Mutating a minibinder against a PEGA domain-containing protein

The target is a PEGA domain-containing protein from a Thermoanaerobaculia bacterium.

Target sequence: MTSASSGSTWNSAPPAPAIHFAATFQTRRAAEFHVDPEDALVTVDGSPIGIADDWDDMGGGKQYVFPGPGEYVVQLSLAGYRTAWVKIIVGPGAKKDVVDVDTDLDEIEN

Starting binder: SISPERRRRNRELLLEMLAEMDEEDREEYLEMLRSSREQVAKLPPVGAVPYEEDYEGRRYRFFIEIESFDEPIEIVEREIARLRAA

Predicted structure:
């Protein structure tokens, strides 16, 4: 199921295919992105937030605090690698304030 | 865009989260929200142009929500002020 972005209405469009999420996480506030390769682009509901190295809470990296409770569709992408899709559910029901999103991208082989 | 019902539910969840925190936790959460907004703001602005992606041979459109941090930050700020005045 594709997480809808703001302002989208699909009239007469074919239904979106089911997204195969690599993982689903629950958090109260934030995520750390521990992605290999670490230069993978991170997008949240289609909006780029930088590369994974910016959000790994290591060295100069930080934790990404989501803009309030909700369900977020995260894409982790890099040229030559298959895009990984991660669902993150943010809300008071979660046990952790910060979730570790550990993802190794699969290289596209020819 | 999310439905009005879902937006209302998300606001209710935010208030529920804030009620479970103490004052220090609320201030820390507000600072974290502001920090994420600041970090994202350093990226080039993404206008209202739909983000497009090919998936399984079909092209899909996603709308990028701009200023998504502003509303939760305003809600947290107001709630902190309300609780301090009580």
């Amino acid at each position: 199921m594709t997480s809808a972005s703001s302002g989208s209405t699909w009239n007469s469009a074919p239904p979106a295919p089911a997204i195969h999420f690599a993982a689903t996480f629950q958090t109260r506030r934030a995520a750390e992105f521990h992605v290999d390769p670490e230069d993978a682009l991170v997008t949240v509901d289609g909006s780029p937030i930088g590369i994974a190295d910016d959000w790994d809470d290591m060295g100069g990296g930080k934790q990404y605090v989501f803009p309030g409770p909700g369900e977020y569709v995260v894409q982790l992408s890099l040229a030559g690698y298959r895009t990984a899709w991660v669902k993150i559910i943010v809300g008071p029901g979660a046990k952790k304030d910060v979730v570790d999103v550990d993802t190794d991208l699969d290289e596209i082989e020819n | 865009s999310i439905s009005p019902e879902r937006r209302r539910r998300n606001r209710e969840l935010l208030l529920e989260m804030l009620a479970e925190m103490d004052e220090e936790d609320r201030e820390e959460y507000l600072e974290m929200l502001r920090s994420s907004r600041e970090q994202v703001a350093k990226l080039p602005p993404v206008g209202a142009v739909p983000y497009e992606e090919d998936y399984e041979g079909r092209r899909y459109r996603f709308f990028i929500e701009i200023e998504s941090f502003d509303e939760p930050i305003e809600i947290v700020e107001r709630e902190i002020a309300r609780l301090r005045a009580a």

All structures and binding effects here are computed, and only experiments could confirm them.

1. Q: In the starting binder, Gln39 rests against target Trp55 and Lys62, Arg61 grazes target Trp10, and Phe69 lies on target Tyr64 and Pro67. Do Gln39Phe, Arg61Lys and Phe69Met together leave predicted affinity intact?

A: No, predicted affinity drops sharply, and the mutant has no reliable binding pose. Losing the ring at binder position 69 may matter, but the mutations cannot be judged separately. The starting design remains the running best.

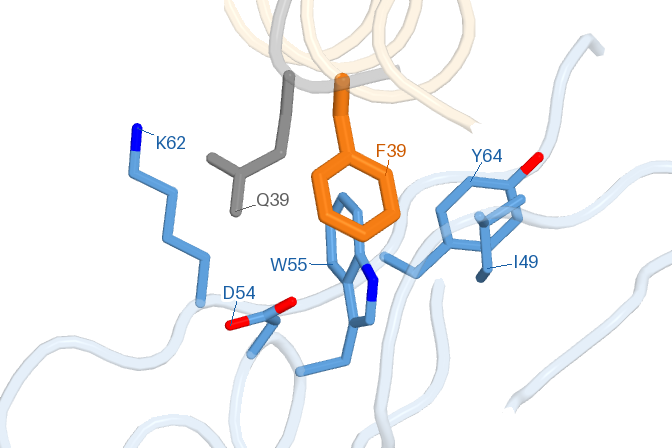
Gln39Phe near target Trp55 and Lys62, overlaid on the earlier pose, with the old side chain gray, the new one orange and target residues blue. Dashes in these pictures mark polar contacts in a single prediction; the text goes by what most predictions agree on, which may be fewer bonds.

2. Q: Binder Phe69, in the third helix, contacts target Tyr64 and Pro67. How would Phe69Leu alone change the interaction?

A: It is predicted to weaken it greatly, leaving no dependable pose, and is dropped. Leucine is still hydrophobic, so this patch probably needs the reach and flat face of an aromatic ring.

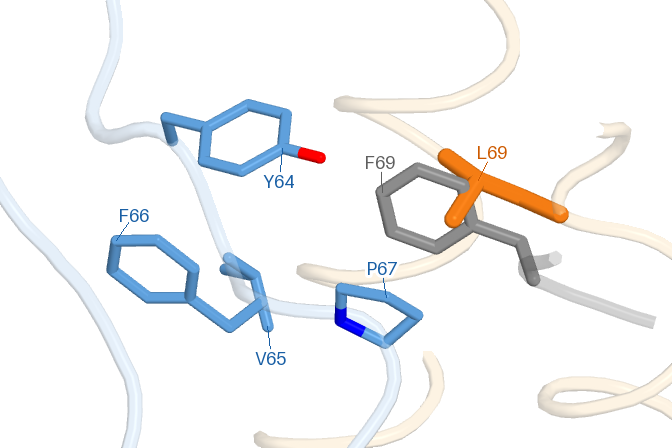
Phe69Leu beside target Tyr64, Val65, Phe66 and Pro67.

3. Q: Binder Leu14, in the first helix, touches target Pro69, while binder Pro72, in the third, touches target Pro67. How would you characterise the effect of Leu14Val with Pro72Leu?

A: Unfavourable: predicted binding suffers badly, and neither is kept. The mutant cannot be placed with confidence. Valine may fall short of the target loop, or leucine may crowd it.

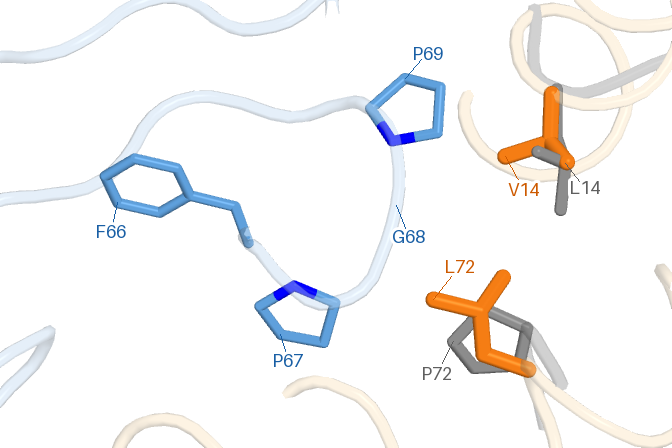
Pro72Leu and Leu14Val around target Pro67 and Pro69, overlaid on the earlier pose.

4. Q: Binder Asn10, in the first helix, sits against target Pro69. Is the Asn10Leu mutant a stronger binder?

A: No, it is predicted to be far weaker, with no trustworthy pose, and is discarded. Leucine is similar in size but has no side-chain amide, which suggests that this loop, with its exposed backbone, needs a polar partner.

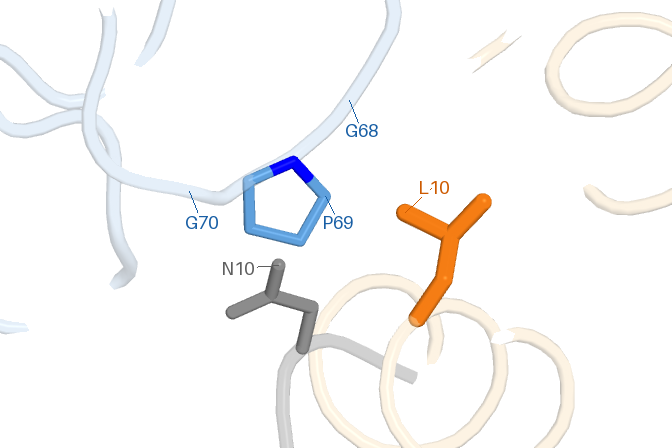
Asn10Leu next to target Gly68, Pro69 and Gly70.

5. Q: Binder Val40 and Leu43 cover target Ile49, with Leu43 also reaching Gly50, and binder Ile64 meets target Gly46 and Ser47. Is the combination of Val40Glu, Leu43Glu and Ile64Val affinity-enhancing, affinity-reducing or neutral?

A: Strongly affinity-reducing, by prediction, so the running best stands. No convincing complex forms. Charged glutamates are poor partners for a hydrophobic isoleucine, though the shorter valine could also contribute.

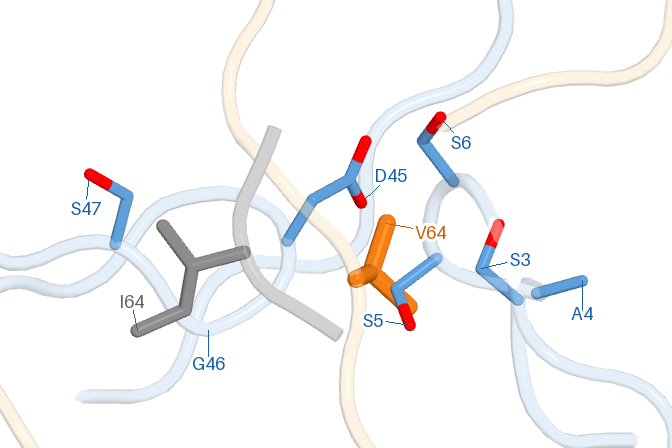
Ile64Val near target Asp45, Gly46 and Ser47, overlaid on the earlier pose.

6. Q: Binder Tyr29 leans on target Arg29 and Val65, binder Glu65 has no lasting contact, and binder Phe69 meets target Tyr64 and Pro67. Does affinity survive Tyr29Gln, Glu65Asp and Phe69Ile?

A: No, computed affinity falls steeply, the pose becomes uncertain, and the set is rejected. Removing the ring at position 69 could be enough, as with leucine, but the loss of Tyr29 may add to it.

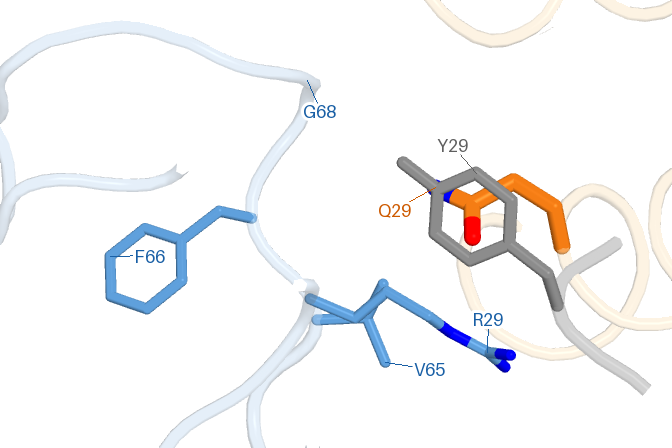
Tyr29Gln beside target Arg29 and Val65.

7. Q: Binder Ile2, near the N-terminus, makes no regular contact, and binder Phe62, in a loop, only brushes target Trp85. How would Ile2Leu and Phe62Pro change the interaction?

A: They are predicted to strengthen it, and this mutant becomes the running best. The binder shifts on the target, yet neither new residue holds a steady contact, so contacts do not explain the gain. Proline might stiffen the loop in a useful shape, but it is not tested alone.

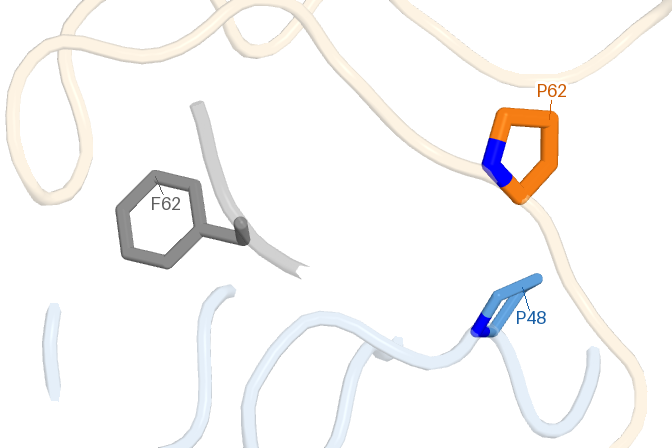
Phe62Pro near target Pro48, with the two designs superimposed.

8. Q: In the new running best, binder Phe69 still lies against target Tyr64 and Pro67. How would you characterise the effect of Phe69Tyr?

A: Favourable: predicted binding improves, and Tyr69 is carried forward. It keeps the contact with target Pro67 and hydrogen-bonds to target Tyr64 and the backbone of Val65. The added hydroxyl probably anchors the ring against polar groups, outweighing a lost contact between binder Pro72 and target Gly68.

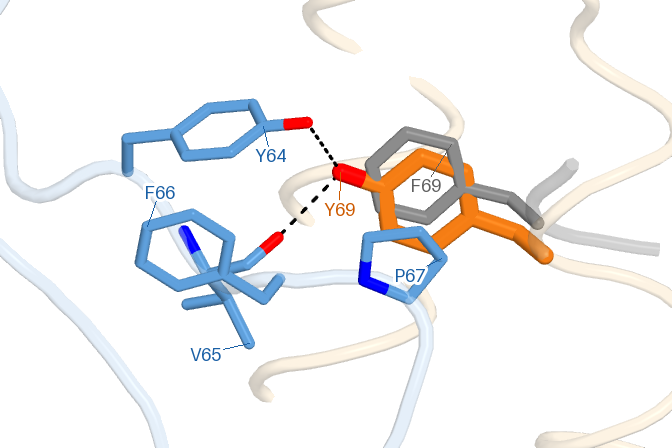
Phe69Tyr among target Tyr64, Val65, Phe66 and Pro67.

9. Q: Binder Leu14 contacts target Pro69, binder Leu33 contacts target Val65, and Tyr55, on the binder's first strand, covers target Ile19 and Val73. Is the mutant with Leu14Ile, Leu33Pro and Tyr55Ala a stronger binder?

A: No, it is modelled as much weaker, without a credible pose, and is set aside. Proline may disrupt the second helix, and alanine removes a broad hydrophobic surface, but no single cause is isolated.

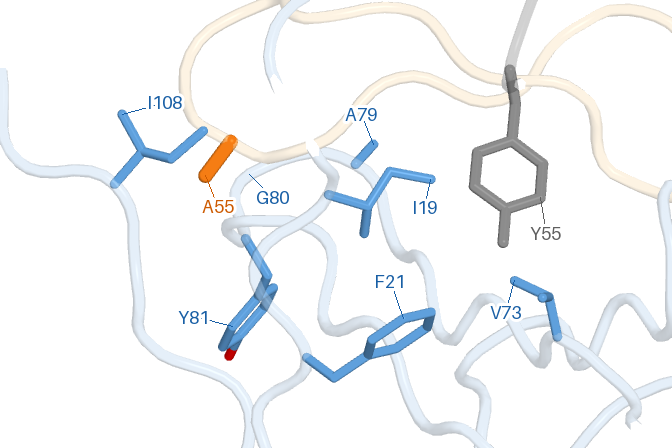
Tyr55Ala near target Ile19, Phe21 and Val73, overlaid on the earlier pose.

10. Q: Binder Leu14 rests on target Pro69, and binder Pro62 skims target Gly46. Would you classify Leu14Arg with Pro62Ala as affinity-enhancing, affinity-reducing or neutral?

A: Affinity-reducing, by a wide predicted margin, and the pair is dropped. No pose is well supported. Arginine puts charge against a nonpolar ring, while alanine may loosen the binder's loop, and either could be responsible.

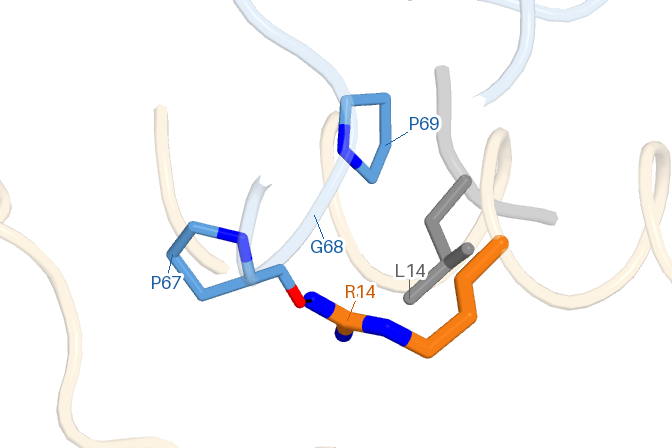
Leu14Arg beside target Pro67, Gly68 and Pro69.

11. Q: Glu28, in the binder's second helix, forms a salt bridge with target Arg29. Does Glu28Gly leave predicted affinity intact?

A: No, predicted affinity drops, so Glu28 stays. Glycine makes no steady contact and the binder shifts. Its Tyr69 gains target Phe66, but its Gln39 leaves target Trp55 and its Tyr55 leaves target Ile19. The missing charge pair is the likely cause, perhaps aided by glycine's tendency to destabilise helices.

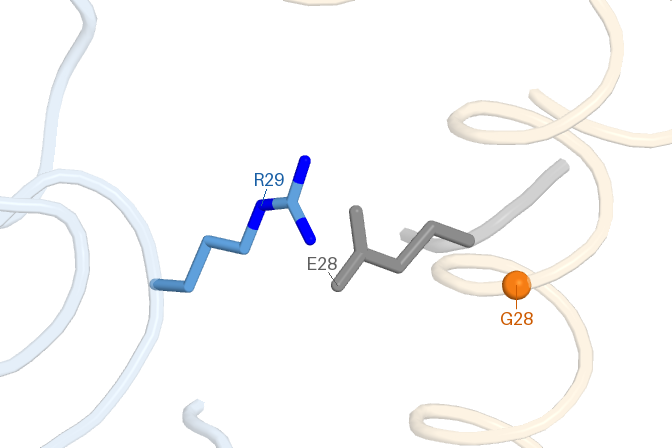
Glu28Gly opposite target Arg29.

12. Q: Binder Glu27 and Ala48 have no consistent target contacts, while binder Gln39 touches target Trp55 and Lys62. How would Glu27Ala, Gln39His and Ala48Pro change the interaction?

A: They likely wouldn't change it much, according to the prediction, and the running best is retained. His39 keeps glutamine's partners, while Ala27 and Pro48 stay uninvolved. A shifted pose brings binder Tyr60, Ile66 and Tyr69 against target Trp85, Ser47 and Phe66, respectively, to no net benefit. Histidine seems an adequate polar substitute.

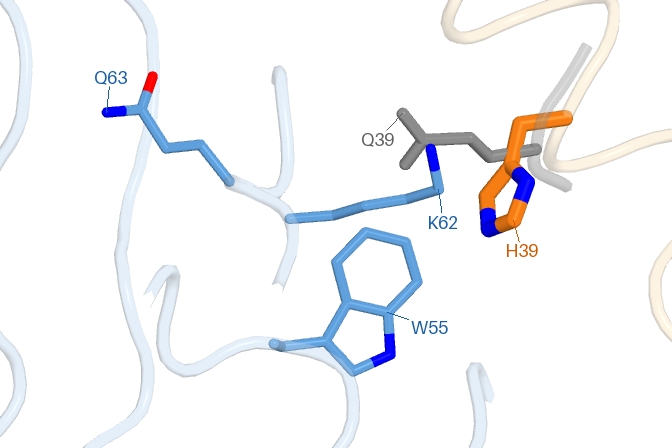
Gln39His beside target Trp55, Lys62 and Gln63.

13. Q: Binder Leu33 touches target Val65, binder Leu43 touches target Ile49, and binder Ile64 now has no stable contact. How would you characterise Leu33Phe, Leu43Ser and Ile64Met together?

A: Unfavourable: computed binding suffers heavily, and none is adopted. In an altered pose, Phe33 spreads over target Val65, Pro67 and Gly68, but Ser43 only grazes Ile49 and Gly50, and Met64 only grazes Gly46. Uncovering target Ile49 may be costly, or the larger side chains may displace the binder.

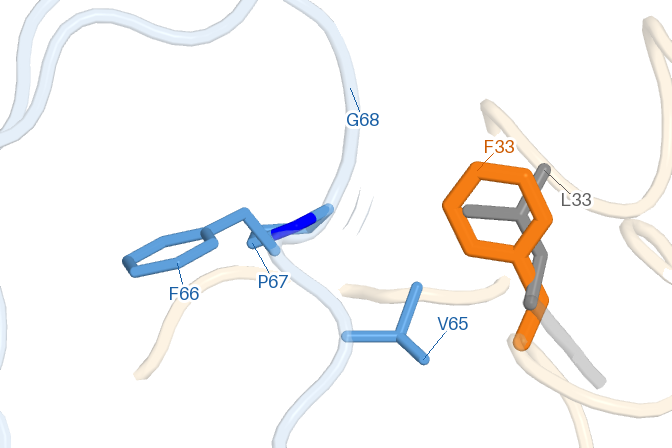
Leu33Phe against target Val65, Phe66, Pro67 and Gly68.

14. Q: Binder Glu28 pairs with target Arg29, binder Tyr29 lies against that same arginine, and binder Ser68 touches target Pro67. Do Glu28Arg, Tyr29Phe and Ser68Glu make a stronger binder?

A: No, a far weaker one is predicted, with no reliable pose, so nothing is carried forward. Arg28 would replace attraction to the target's arginine with repulsion, although the accompanying mutations may also hurt.

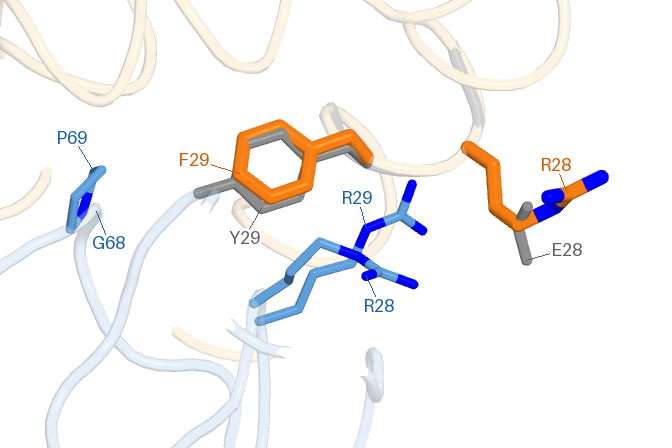
Tyr29Phe and Glu28Arg near target Arg28 and Arg29, overlaid on the earlier pose.

15. Q: Binder Tyr29 contacts target Arg29, and binder Phe63 makes a backbone hydrogen bond with target Ser47. Is Tyr29Phe with Phe63Ile affinity-enhancing, affinity-reducing or neutral?

A: Markedly affinity-reducing in the prediction, and the running best holds. The binder finds no clear placement. Tyrosine's hydroxyl may matter, or branched isoleucine may distort the loop that meets Ser47. Tyr29Phe is never tried alone, so the cause remains open.

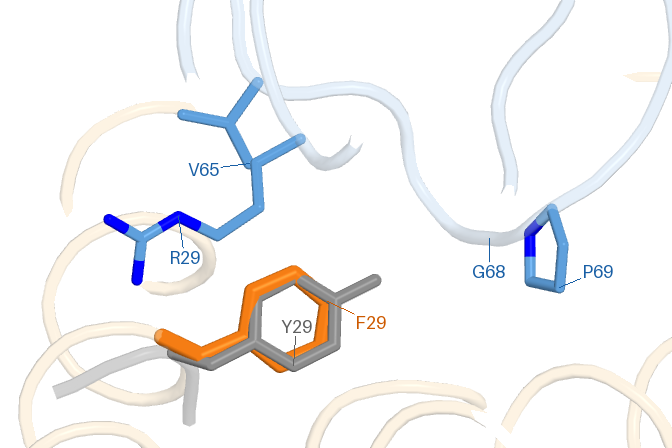
Tyr29Phe near target Arg29, Val65 and Pro69.

16. Q: Binder Asn10 touches target Pro69 and hydrogen-bonds to its backbone, while binder Pro72 sits on target Pro67. Do Asn10Lys and Pro72Phe preserve affinity?

A: No, predicted affinity plunges, no dependable pose remains, and both are discarded. Lysine may be too long to reproduce asparagine's hydrogen bond, and phenylalanine may be too bulky for proline's place.

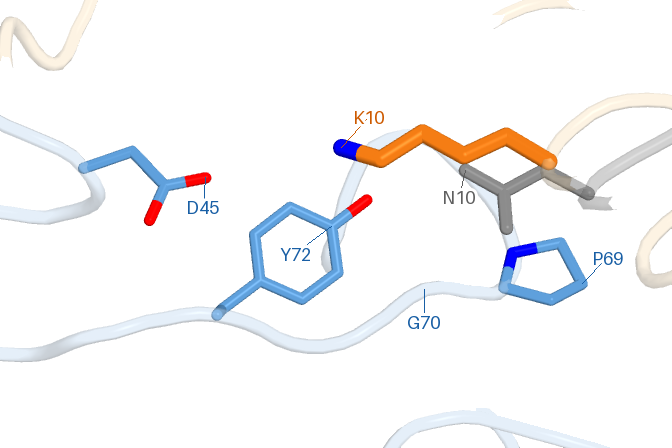
Asn10Lys near target Pro69, Gly70 and Tyr72, overlaid on the earlier pose.

17. Q: Binder Glu16 lies against target Pro92, while Asp54, on the binder's first strand, and Glu65, in a binder loop, lack steady contacts. How would Glu16Arg, Asp54Trp and Glu65Asn change the interaction?

A: They are expected to strengthen it, and all three enter the running best. Arg16 keeps Pro92, Trp54 gains target Pro14, and Asn65 stays free. As the pose shifts, binder Tyr51 reaches target Val73 and binder Ile64 reaches target Val44 and Asp45, while binder Tyr55 leaves target Ile19. Tryptophan's broad ring suits a proline, but the credit belongs to the set.

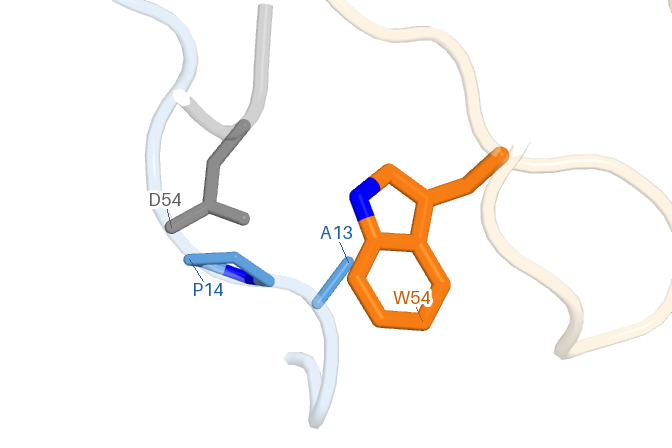
Asp54Trp beside target Ala13 and Pro14, with the two designs superimposed.

18. Q: Binder Asp25 lightly touches target Arg29, and binder Ile64 now nestles among target Val44, Asp45, Pro67 and Tyr72. How would you characterise Asp25Glu with Ile64Met?

A: Unfavourable: modelled binding suffers severely, and the pair is rejected. Glu25 still only grazes Arg29, while Met64 gives up isoleucine's partners and merely brushes target Ser47. The binder moves, separating its Tyr51 from target Val73 and its Trp54 from target Pro14. The contacts point to a poor fit for flexible methionine, though it is not isolated.

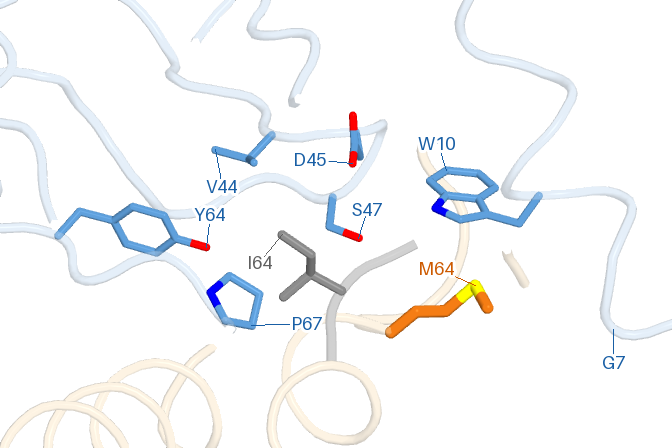
Ile64Met near target Val44, Asp45, Ser47 and Pro67.

19. Q: Leu33, in the binder's second helix, lightly touches target Val65, Phe66, Pro67 and Gly68. Is the Leu33Ile mutant a stronger binder?

A: No, it is predicted to be much weaker, so Leu33 stays. The pose changes and Ile33 brushes only Val65. Branching closer to the backbone probably spoils the fit, suggesting that even light contacts can depend on exact shape.

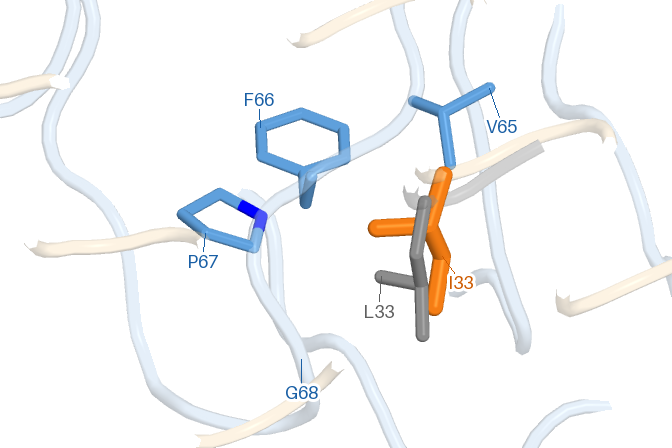
Leu33Ile beside target Val65, Phe66, Pro67 and Gly68.

The best design overall is mutant 17, which carries Ile2Leu, Glu16Arg, Asp54Trp, Phe62Pro, Glu65Asn and Phe69Tyr. It has a confidently modelled interface and is predicted to bind far better than the starting design.

Final binder: SLSPERRRRNRELLLRMLAEMDEEDREEYLEMLRSSREQVAKLPPVGAVPYEEWYEGRRYRPFINIESYDEPIEIVEREIARLRAA

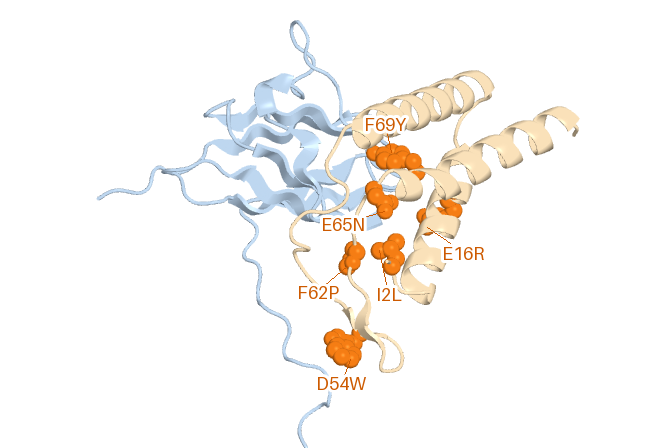
The whole final complex, with the target pale blue, the binder pale orange and side chains that differ from the start as orange spheres.

The predictions favour a binder that closely follows the target's stretch from Tyr64 to Pro69. Single mutations give the clearest guidance. Binder position 69 needs an aromatic ring, preferably tyrosine, to cover target Pro67 and hydrogen-bond to Tyr64 and the Val65 backbone. Position 10 favours asparagine, which bonds to the target's Pro69 backbone. Position 33 favours leucine over isoleucine, and position 28 favours glutamate opposite target Arg29.

Combined mutations give more tentative support to binder Leu14 on target Pro69, Tyr29 on Arg29, Leu43 on Ile49 and compact Pro72 on Pro67. They also favour binder Ile64 among target Val44, Asp45, Pro67 and Tyr72, Trp54 on target Pro14, and proline at binder position 62.

The predictions argue against aliphatic replacements at binder position 69, removing or reversing the charge at 28, and probably against charged residues facing target Ile49 or Pro69. Even conservative swaps call for caution, since side-chain shape appears to matter here as much as hydrophobicity.